Client: Which surface does this antibody Fv cover on its target, the BRCT domain of Sorangium cellulosum DNA ligase?

Target: EAEGPLAGLTFCFTGAGARPRGELTHLVESSGGRVLNSVTKELNYLVIADVASTSSKAVKARKYGTKLITEDDLDKLIAERRGG

Starting Fv: VH: QVQLVQSGAEVKKPGSSVKVSCKASGGTFSLGYFGWVRQAPGQGLEWVGSVRPSNGETNYARKFQGRVTITADKSSNIAYMELTSLRFEDTAVYYCAREAEFYDSSIGYYYSNAMGVWGQGTTVTVSS VL: QSALTQPPSASGSPGQSVTISCTGTYNDVRFFDYISWYQQHAGKVPKLMIFEVSKRPSGVPDRFSGSKSGNTASLTVSGLQAEDEADYYCSSLYILRAIYVFGGGTKLTVL

The predicted pose of the binder on its target:
Amino acid sequence: EAEGPLAGLTFCFTGAGARPRGELTHLVESSGGRVLNSVTKELNYLVIADVASTSSKAVKARKYGTKLITEDDLDKLIAERRGG
Amino acid sequence: QVQLVQSGAEVKKPGSSVKVSCKASGGTFSLGYFGWVRQAPGQGLEWVGSVRPSNGETNYARKFQGRVTITADKSSNIAYMELTSLRFEDTAVYYCAREAEFYDSSIGYYYSNAMGVWGQGTTVTVSS
Amino acid sequence: QSALTQPPSASGSPGQSVTISCTGTYNDVRFFDYISWYQQHAGKVPKLMIFEVSKRPSGVPDRFSGSKSGNTASLTVSGLQAEDEADYYCSSLYILRAIYVFGGGTKLTVL
Repeated sequence: EAEGPLAGLTFCFTGAGARPRGELTHLVESSGGRVLNSVTKELNYLVIADVASTSSKAVKARKYGTKLITEDDLDKLIAERRGG
Repeated sequence: QVQLVQSGAEVKKPGSSVKVSCKASGGTFSLGYFGWVRQAPGQGLEWVGSVRPSNGETNYARKFQGRVTITADKSSNIAYMELTSLRFEDTAVYYCAREAEFYDSSIGYYYSNAMGVWGQGTTVTVSS
Repeated sequence: QSALTQPPSASGSPGQSVTISCTGTYNDVRFFDYISWYQQHAGKVPKLMIFEVSKRPSGVPDRFSGSKSGNTASLTVSGLQAEDEADYYCSSLYILRAIYVFGGGTKLTVL
């Protein structure tokens, strides 16, 4: 049973961000979300290091209609869902 | 060649509910978002909410939170919007719309964040 | 409280250029990367004219162009024709909540 501001949401990471991947995974999971290793058609968000990313995951996410967010966006998403 | 065909006009009493359907043909149903936009007589376009059929994710405008349920049935290619506790000010044309697929030479076809395909609209009249 | 503000009306004579503005209250530059523009003739369904600030869907004449500067997006209709008389809406996506926002609309009159 998932609880928290990211409950019901799935995330995947691509690129080297400001924080280690393990820290970001913990952030998502401790907030109730799930981290996936690949971009599937069901994925809610791809977390990208740069909005202009051309990684294979970013290309796939755009083809699937997946929303692309940055690491800072992830922090804001958590804050907004906690307050809203 | 995606087409969206909506259910017919509805006349409802205050306090009741309405469920509008939007059948998609052509193209891929499960990817991208289906959105619902309404337009009261003489007024502008107003976002109601959306669903992403591939994962069932819904997002509702704050104004409609608690009164709207948006769903998608992948087996029939139909998206639905149900609005409850109807009021006179809910009288409007309700459009379904879909994020359009566009071509880019670098990545091929992709889904933009814009509503490129629109249904014909469903008039909902709330009248006593 | 709309996040996007448009002038209520605009006008021009045939052959002229008209620009319709769309100004946001958000300071997030990424919000303005998702600006799209819709045309709606009286009694008709909306039609997407511009997406991702400046891209045109197939079938939209190149006299429709879009741009942005700071927190303002613009739709320019050059070589104005009578058929361009319609309501125009800007729209964008608030990515954090996956919510679309529409401006209030601009009625374009061809004189």

Consultant: The heavy chain (HC) covers the K41 to N44 loop and the stretch from V59 to K67. The light chain (LC) meets K67, V51 and the helix carrying D73, K76 and E80. Numbering is sequential along each chain, and residues without a chain label belong to the target. All structures and binding outcomes here are computed, not measured.

Client: Taking the start as parent, what do LC R30->Y, L93->I and I95->S do?

Consultant: Predicted affinity decreases. LC Y30 still rests on V51 but cannot keep arginine's salt bridge to D73. The small LC S95 gives up packing against K67, while LC I93, like the leucine, only grazes it. LC Y94 also loses E80.

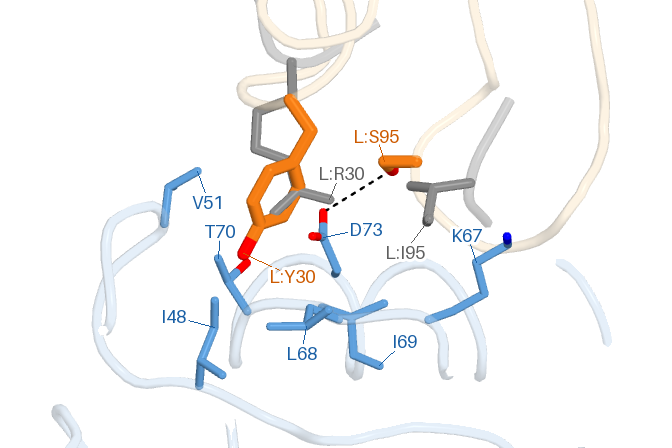
LC R30->Y and I95->S near V51, K67, I69 and D73, with old side chains gray, new ones orange and target residues blue. The close-ups each come from a single predicted structure, whose polar contacts are dashed; only those that persist from model to model count as bonds in the text.

Client: What about HC R52->N and I107->S with LC Y94->N?

Consultant: This mutant is expected to be a much weaker binder, and has no reliable modelled pose. In the parent, HC R52 hydrogen-bonds to T66 and the backbones of K41, L43 and Y64, HC I107 lies against V59 and R62, and LC Y94 bonds to E80. Shortening all three probably removes too much support.

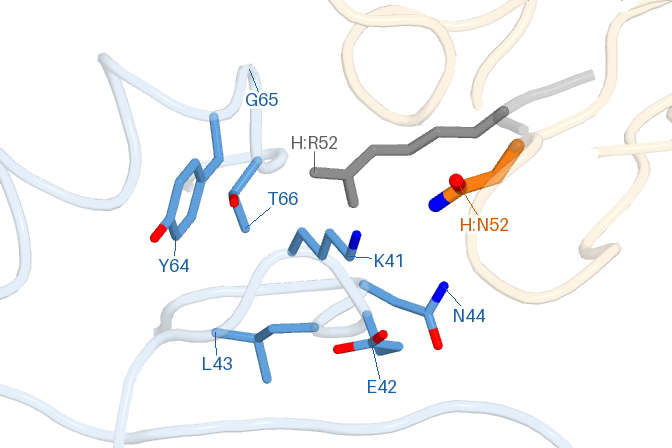
HC R52->N beside K41, L43, Y64 and T66.

Client: And HC L31->F with LC L93->E?

Consultant: Predicted binding is reduced. HC F31 touches K41 and Y64 as leucine does, and LC E93 gains a salt bridge to K67, though HC I107 loses V59. The contacts don't clearly explain the drop.

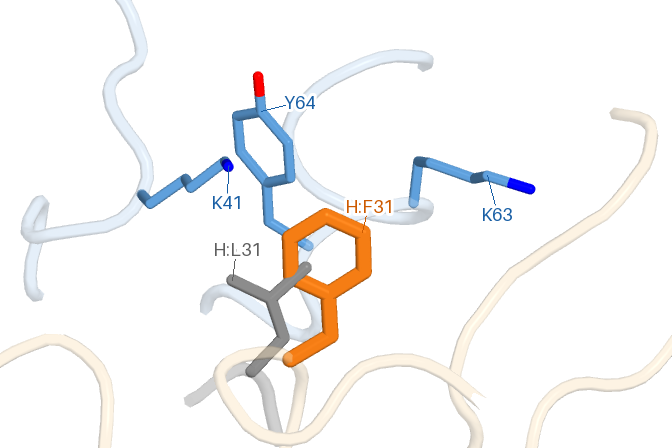
HC L31->F beside K41 and Y64.

Client: How do HC T58->R and Y111->F with LC A98->I fare?

Consultant: The mutant outperforms in silico and becomes the parent. HC F111 keeps the backbone bond to R62 and extends its packing from G65 to K63 and Y64. LC I98 reaches Y45 and K67, where alanine has no steady contact, and neighboring CDR-L3 residues pick up Y45, I69 and L77. HC 58 stays off the target. Better nonpolar packing plausibly helps, but no swap is isolated.

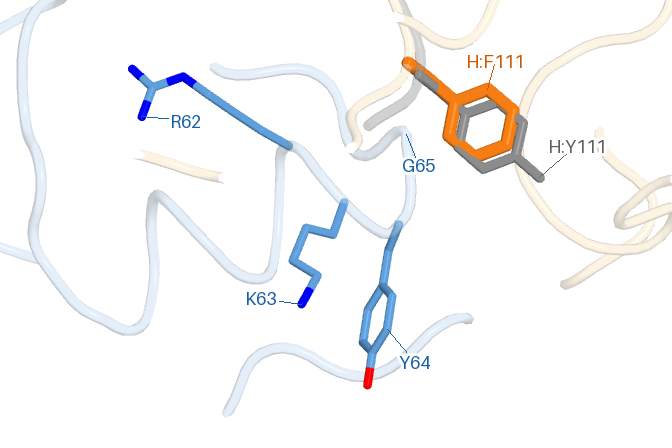
HC Y111->F beside R62, K63, Y64 and G65.

Client: What happens with HC S54->T and LC Y100->F?

Consultant: Predicted binding is essentially unchanged, so the parent stays. HC T54 touches K41 without serine's hydrogen bond to its backbone, and LC 100 loses a marginal contact with K67. Even the loss of HC F111's bond to R62 carries no evident cost.

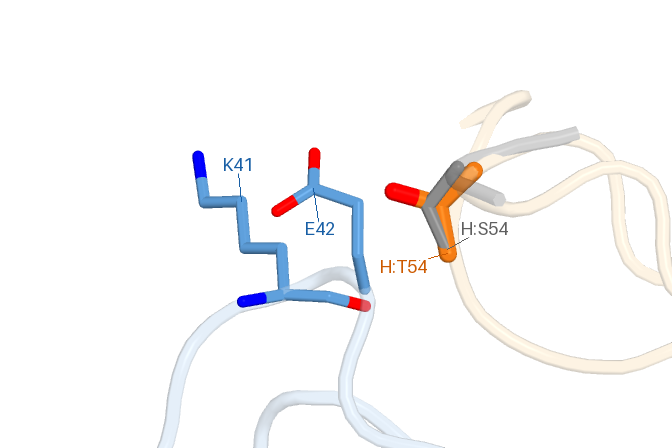
HC S54->T beside K41 and E42.

Client: And HC R52->L, I107->V and Y110->R?

Consultant: Predicted affinity decreases sharply. HC L52 has no side-chain donors, and arginine's whole hydrogen-bond network disappears. HC V107 trades R62 for V59, while HC R110 still lies against R62, now bringing a like charge. I suspect the lost network most, though the swaps come together.

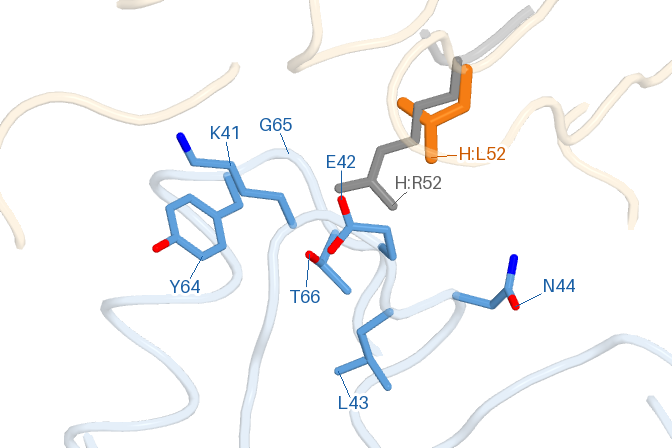
HC R52->L beside K41, L43, Y64 and T66.

Client: What do HC S54->A and E57->D give?

Consultant: This is expected to be a stronger binder, and both swaps carry forward. The shorter side chains give up hydrogen bonds to the K41 backbone and N44, and HC R52 loses T66. Those bonds appear dispensable, but the contacts don't account for the gain.

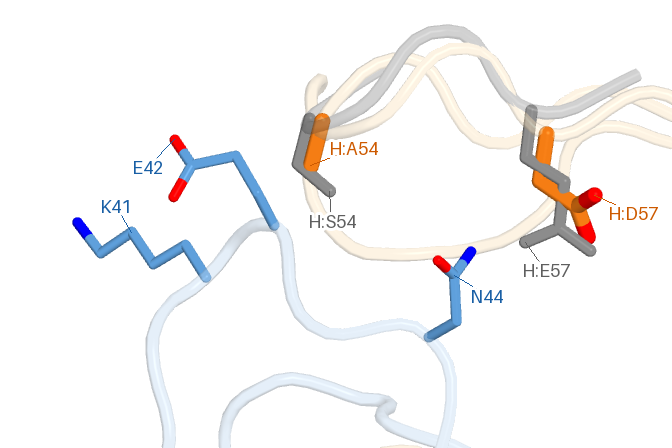
HC S54->A and E57->D beside K41, E42 and N44.

Client: How about HC L31->F with LC R30->G and I95->H?

Consultant: It underperforms in silico. Glycine at LC 30 removes the D73 salt bridge. LC H95 hydrogen-bonds to D73 but abandons isoleucine's packing on K67 and I69, apparently a poor exchange. HC F31 keeps K41 and Y64, while HC F111 loses Y64.

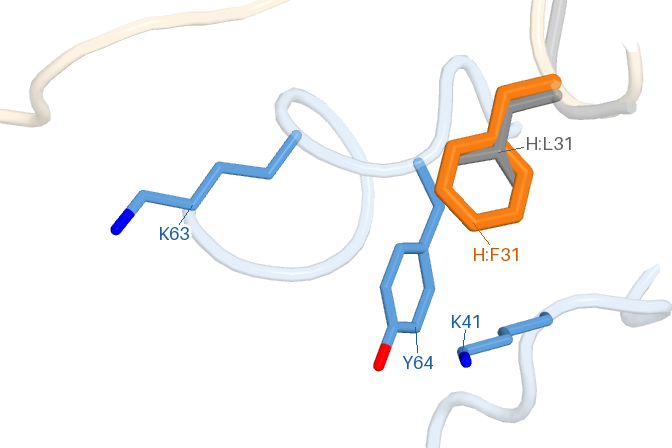
HC L31->F beside K41, K63 and Y64.

Client: And HC N55->D with LC L93->I and R97->A?

Consultant: Predicted binding is greatly reduced. HC D55 lacks asparagine's donor for the E42 backbone and puts a negative charge beside that glutamate. HC R52 also loses two backbone bonds. LC A97 forfeits both the salt bridge and the backbone bond to E80, and LC I93 draws back from K67. Both ends of the interface lose polar contacts.

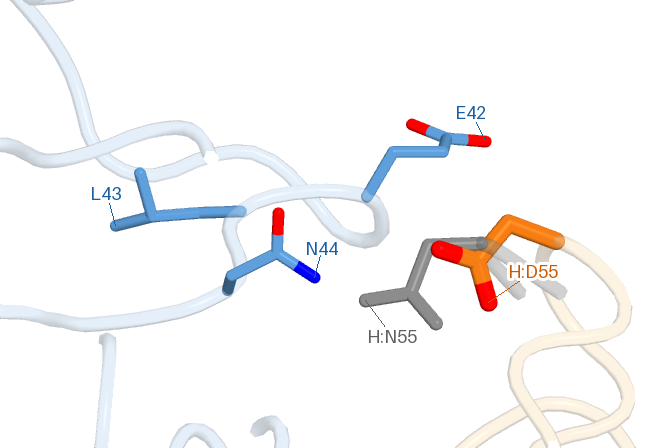
HC N55->D beside E42, L43 and N44.

Client: What follows from HC L31->V and LC L93->D?

Consultant: Predicted affinity decreases steeply. HC V31 still meets K41 and Y64, but LC D93 loses leucine's contact with K67 and forms no salt bridge. K67 also loses its salt bridge to HC E99 and hydrogen bond to HC N113, which may be the larger cost.

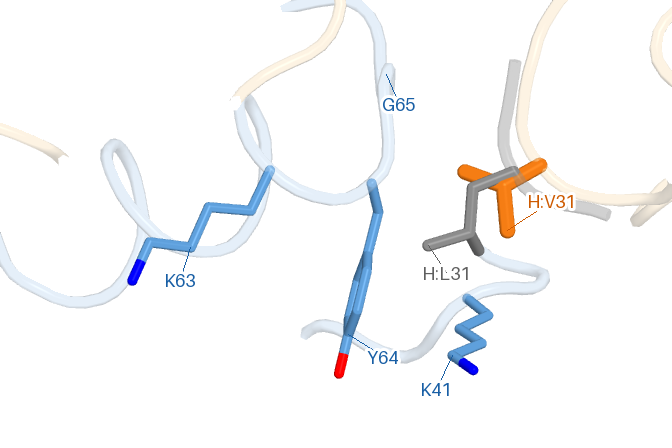
HC L31->V beside K41 and Y64.

Client: And HC G108->A with LC Y34->S?

Consultant: The mutant performs about the same in silico and is not kept. HC 108 has no steady target contact either way, and LC S34 loses only a glancing touch on L68.

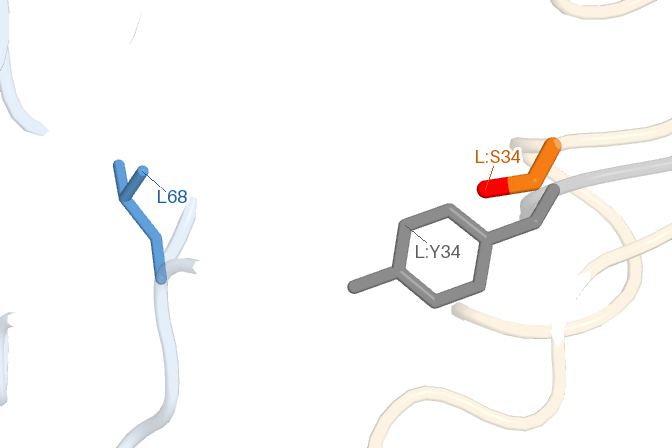
LC Y34->S near L68.

Client: What about HC L31->I and Y109->H?

Consultant: It is expected to be a weaker binder. HC I31 retains K41 and Y64, and HC H109 skims K63 as tyrosine does. HC I107 loses its packing on R62, but the contacts otherwise explain little.

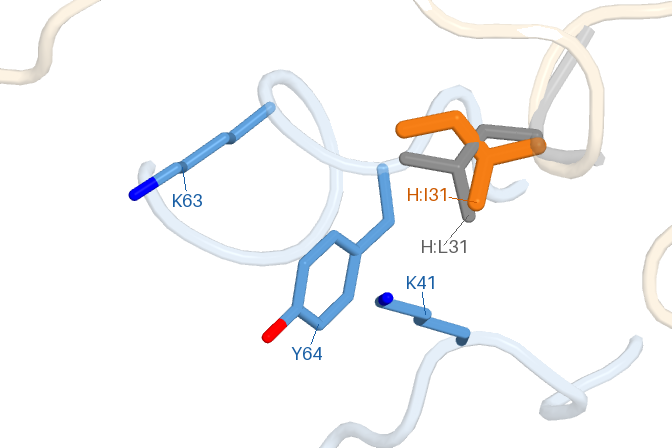
HC L31->I beside K41, K63 and Y64.

Client: How do HC F34->I and LC Y34->R compare?

Consultant: Predicted binding is improved, making this the parent. Neither new side chain steadily touches the target, and LC 34 loses its slight contact with L68. However, LC N27 now meets K76, LC R30 bonds to the L68 backbone, and LC L96 reaches E80. The effect is probably indirect, through the way the loops sit.

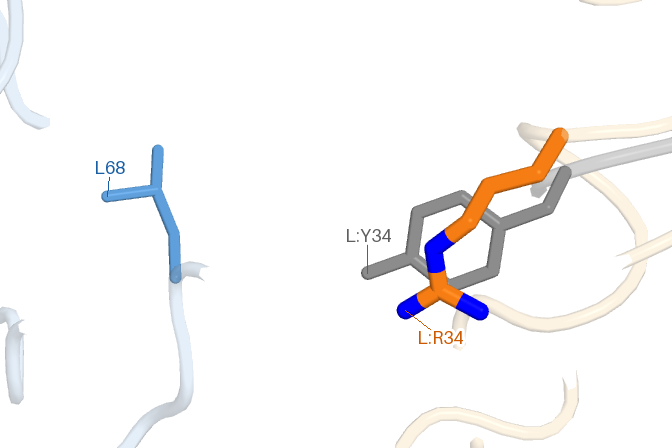
LC Y34->R near L68.

Client: And HC Y33->W and Y110->N with LC L96->F?

Consultant: Predicted affinity decreases. HC W33 keeps K67 and adds a bond to the G65 backbone, while HC N110 keeps R62 and adds one to the A58 backbone. LC F96 keeps D73 but trades K76 and E80 for L77 and Y45. The pose shifts, taking HC L31 off K41 and Y64 and breaking HC N55's bond to E42. The larger rings may not fit the original arrangement.

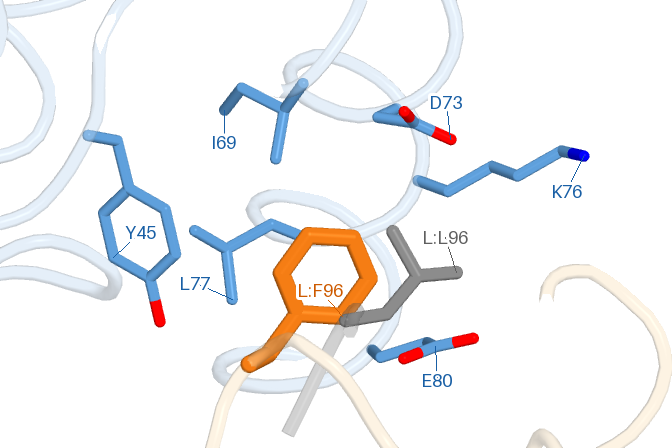
LC L96->F among Y45, D73, K76, L77 and E80.

Client: What do HC N113->Q and LC Y100->S do?

Consultant: The mutant underperforms badly in silico. HC Q113 keeps an amide but loses the hydrogen bond to K67, suggesting that length matters. LC S100 loses a faint K67 contact, and CDR-L1 lets go of K76 and the L68 backbone.

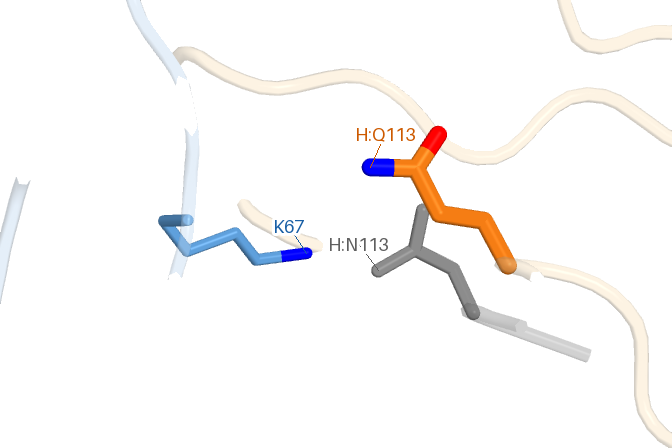
HC N113->Q beside K67.

Client: How about HC Y109->R with LC N27->G and R30->G?

Consultant: Predicted binding is strongly reduced. The glycines remove LC N27's packing on K76 and LC R30's contacts with V51, L68 and D73, and may also loosen the loop. HC R109, like tyrosine, only brushes K63. Stripping CDR-L1 seems the likelier cause.

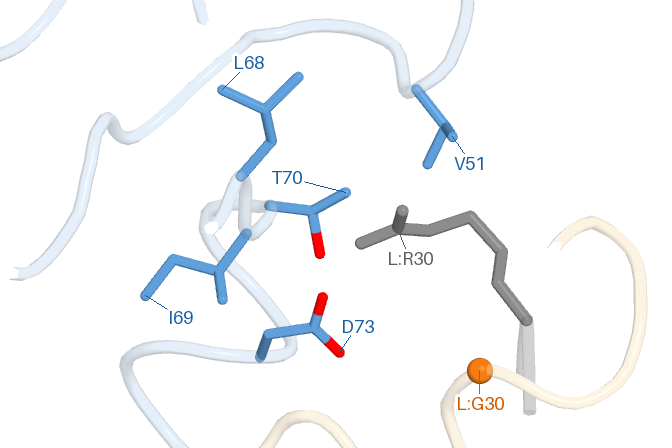
LC R30->G near V51, L68 and D73.

Client: And HC A54->N and F111->Y with LC I98->G?

Consultant: This is expected to be a far weaker binder. HC N54 gains a bond to the K41 backbone, and HC Y111 keeps phenylalanine's contacts. LC G98 loses the packing on Y45, and K67 loses both HC E99 and HC N113. The isoleucine may help hold that region together.

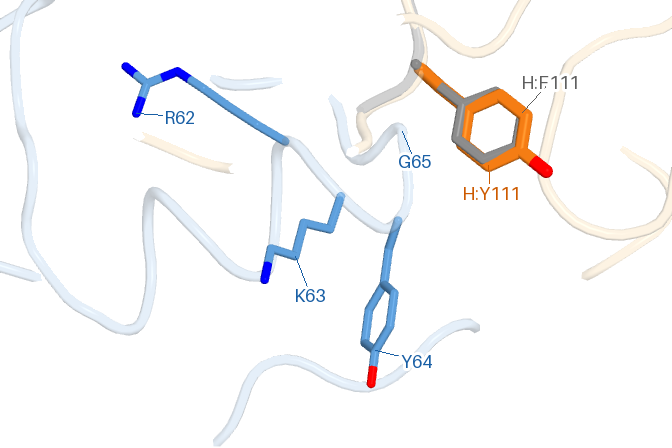
HC F111->Y beside R62, Y64 and G65.

Client: What about HC F111->H with LC Y94->W?

Consultant: It underperforms in silico. HC H111 keeps R62 and G65 and bonds to the K63 backbone, but loses Y64, while HC I107 loses its bond to K63. LC W94 still lies against E80, without the hydrogen bond made by tyrosine's hydroxyl. Either swap could be responsible.

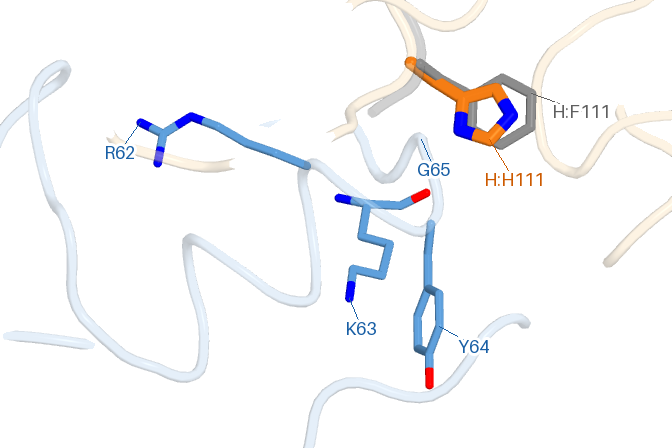
HC F111->H beside R62, K63, Y64 and G65.

Client: Which design is best overall?

Consultant: The one carrying HC F34->I, S54->A, E57->D, T58->R and Y111->F with LC Y34->R and A98->I. It is expected to be a much stronger binder than the start, and its modelled interface is confident.

Final Fv: VH: QVQLVQSGAEVKKPGSSVKVSCKASGGTFSLGYIGWVRQAPGQGLEWVGSVRPANGDRNYARKFQGRVTITADKSSNIAYMELTSLRFEDTAVYYCAREAEFYDSSIGYYFSNAMGVWGQGTTVTVSS VL: QSALTQPPSASGSPGQSVTISCTGTYNDVRFFDRISWYQQHAGKVPKLMIFEVSKRPSGVPDRFSGSKSGNTASLTVSGLQAEDEADYYCSSLYILRIIYVFGGGTKLTVL

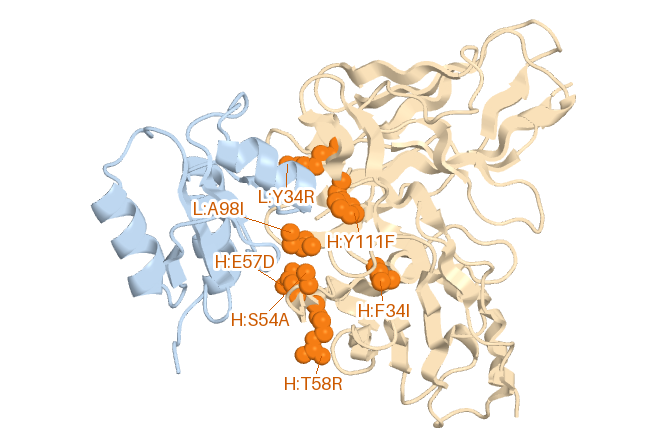
The final complex, with the target pale blue, the binder pale orange and side chains that differ from the start as orange spheres.

Client: So what does this target want from a binder?

Consultant: The predictions favor a salt bridge from HC E99 and a hydrogen bond from HC N113 to the central K67, with aliphatic LC L93, I95 and I98 packing around K67, I69 and Y45. They favor donors at HC R52 and N55 for the exposed backbone of K41 to L43 and Y64. The acidic D73 and E80 suit arginines at LC 30 and 97, plus LC Y94's hydroxyl. Around R62 and Y64, the favored side chains are hydrophobic: HC L31, I107 and F111.

Since the swaps come in groups, these preferences are inferences. The predictions argue against removing those arginines, putting glycine at contact positions, or introducing acids at HC 55 or LC 93. Every mutant replacing HC L31 also does worse. Hydrogen bonds from HC 54 and 57 look optional, and new bonds are best not bought at the expense of the existing packing or the contacts around K67.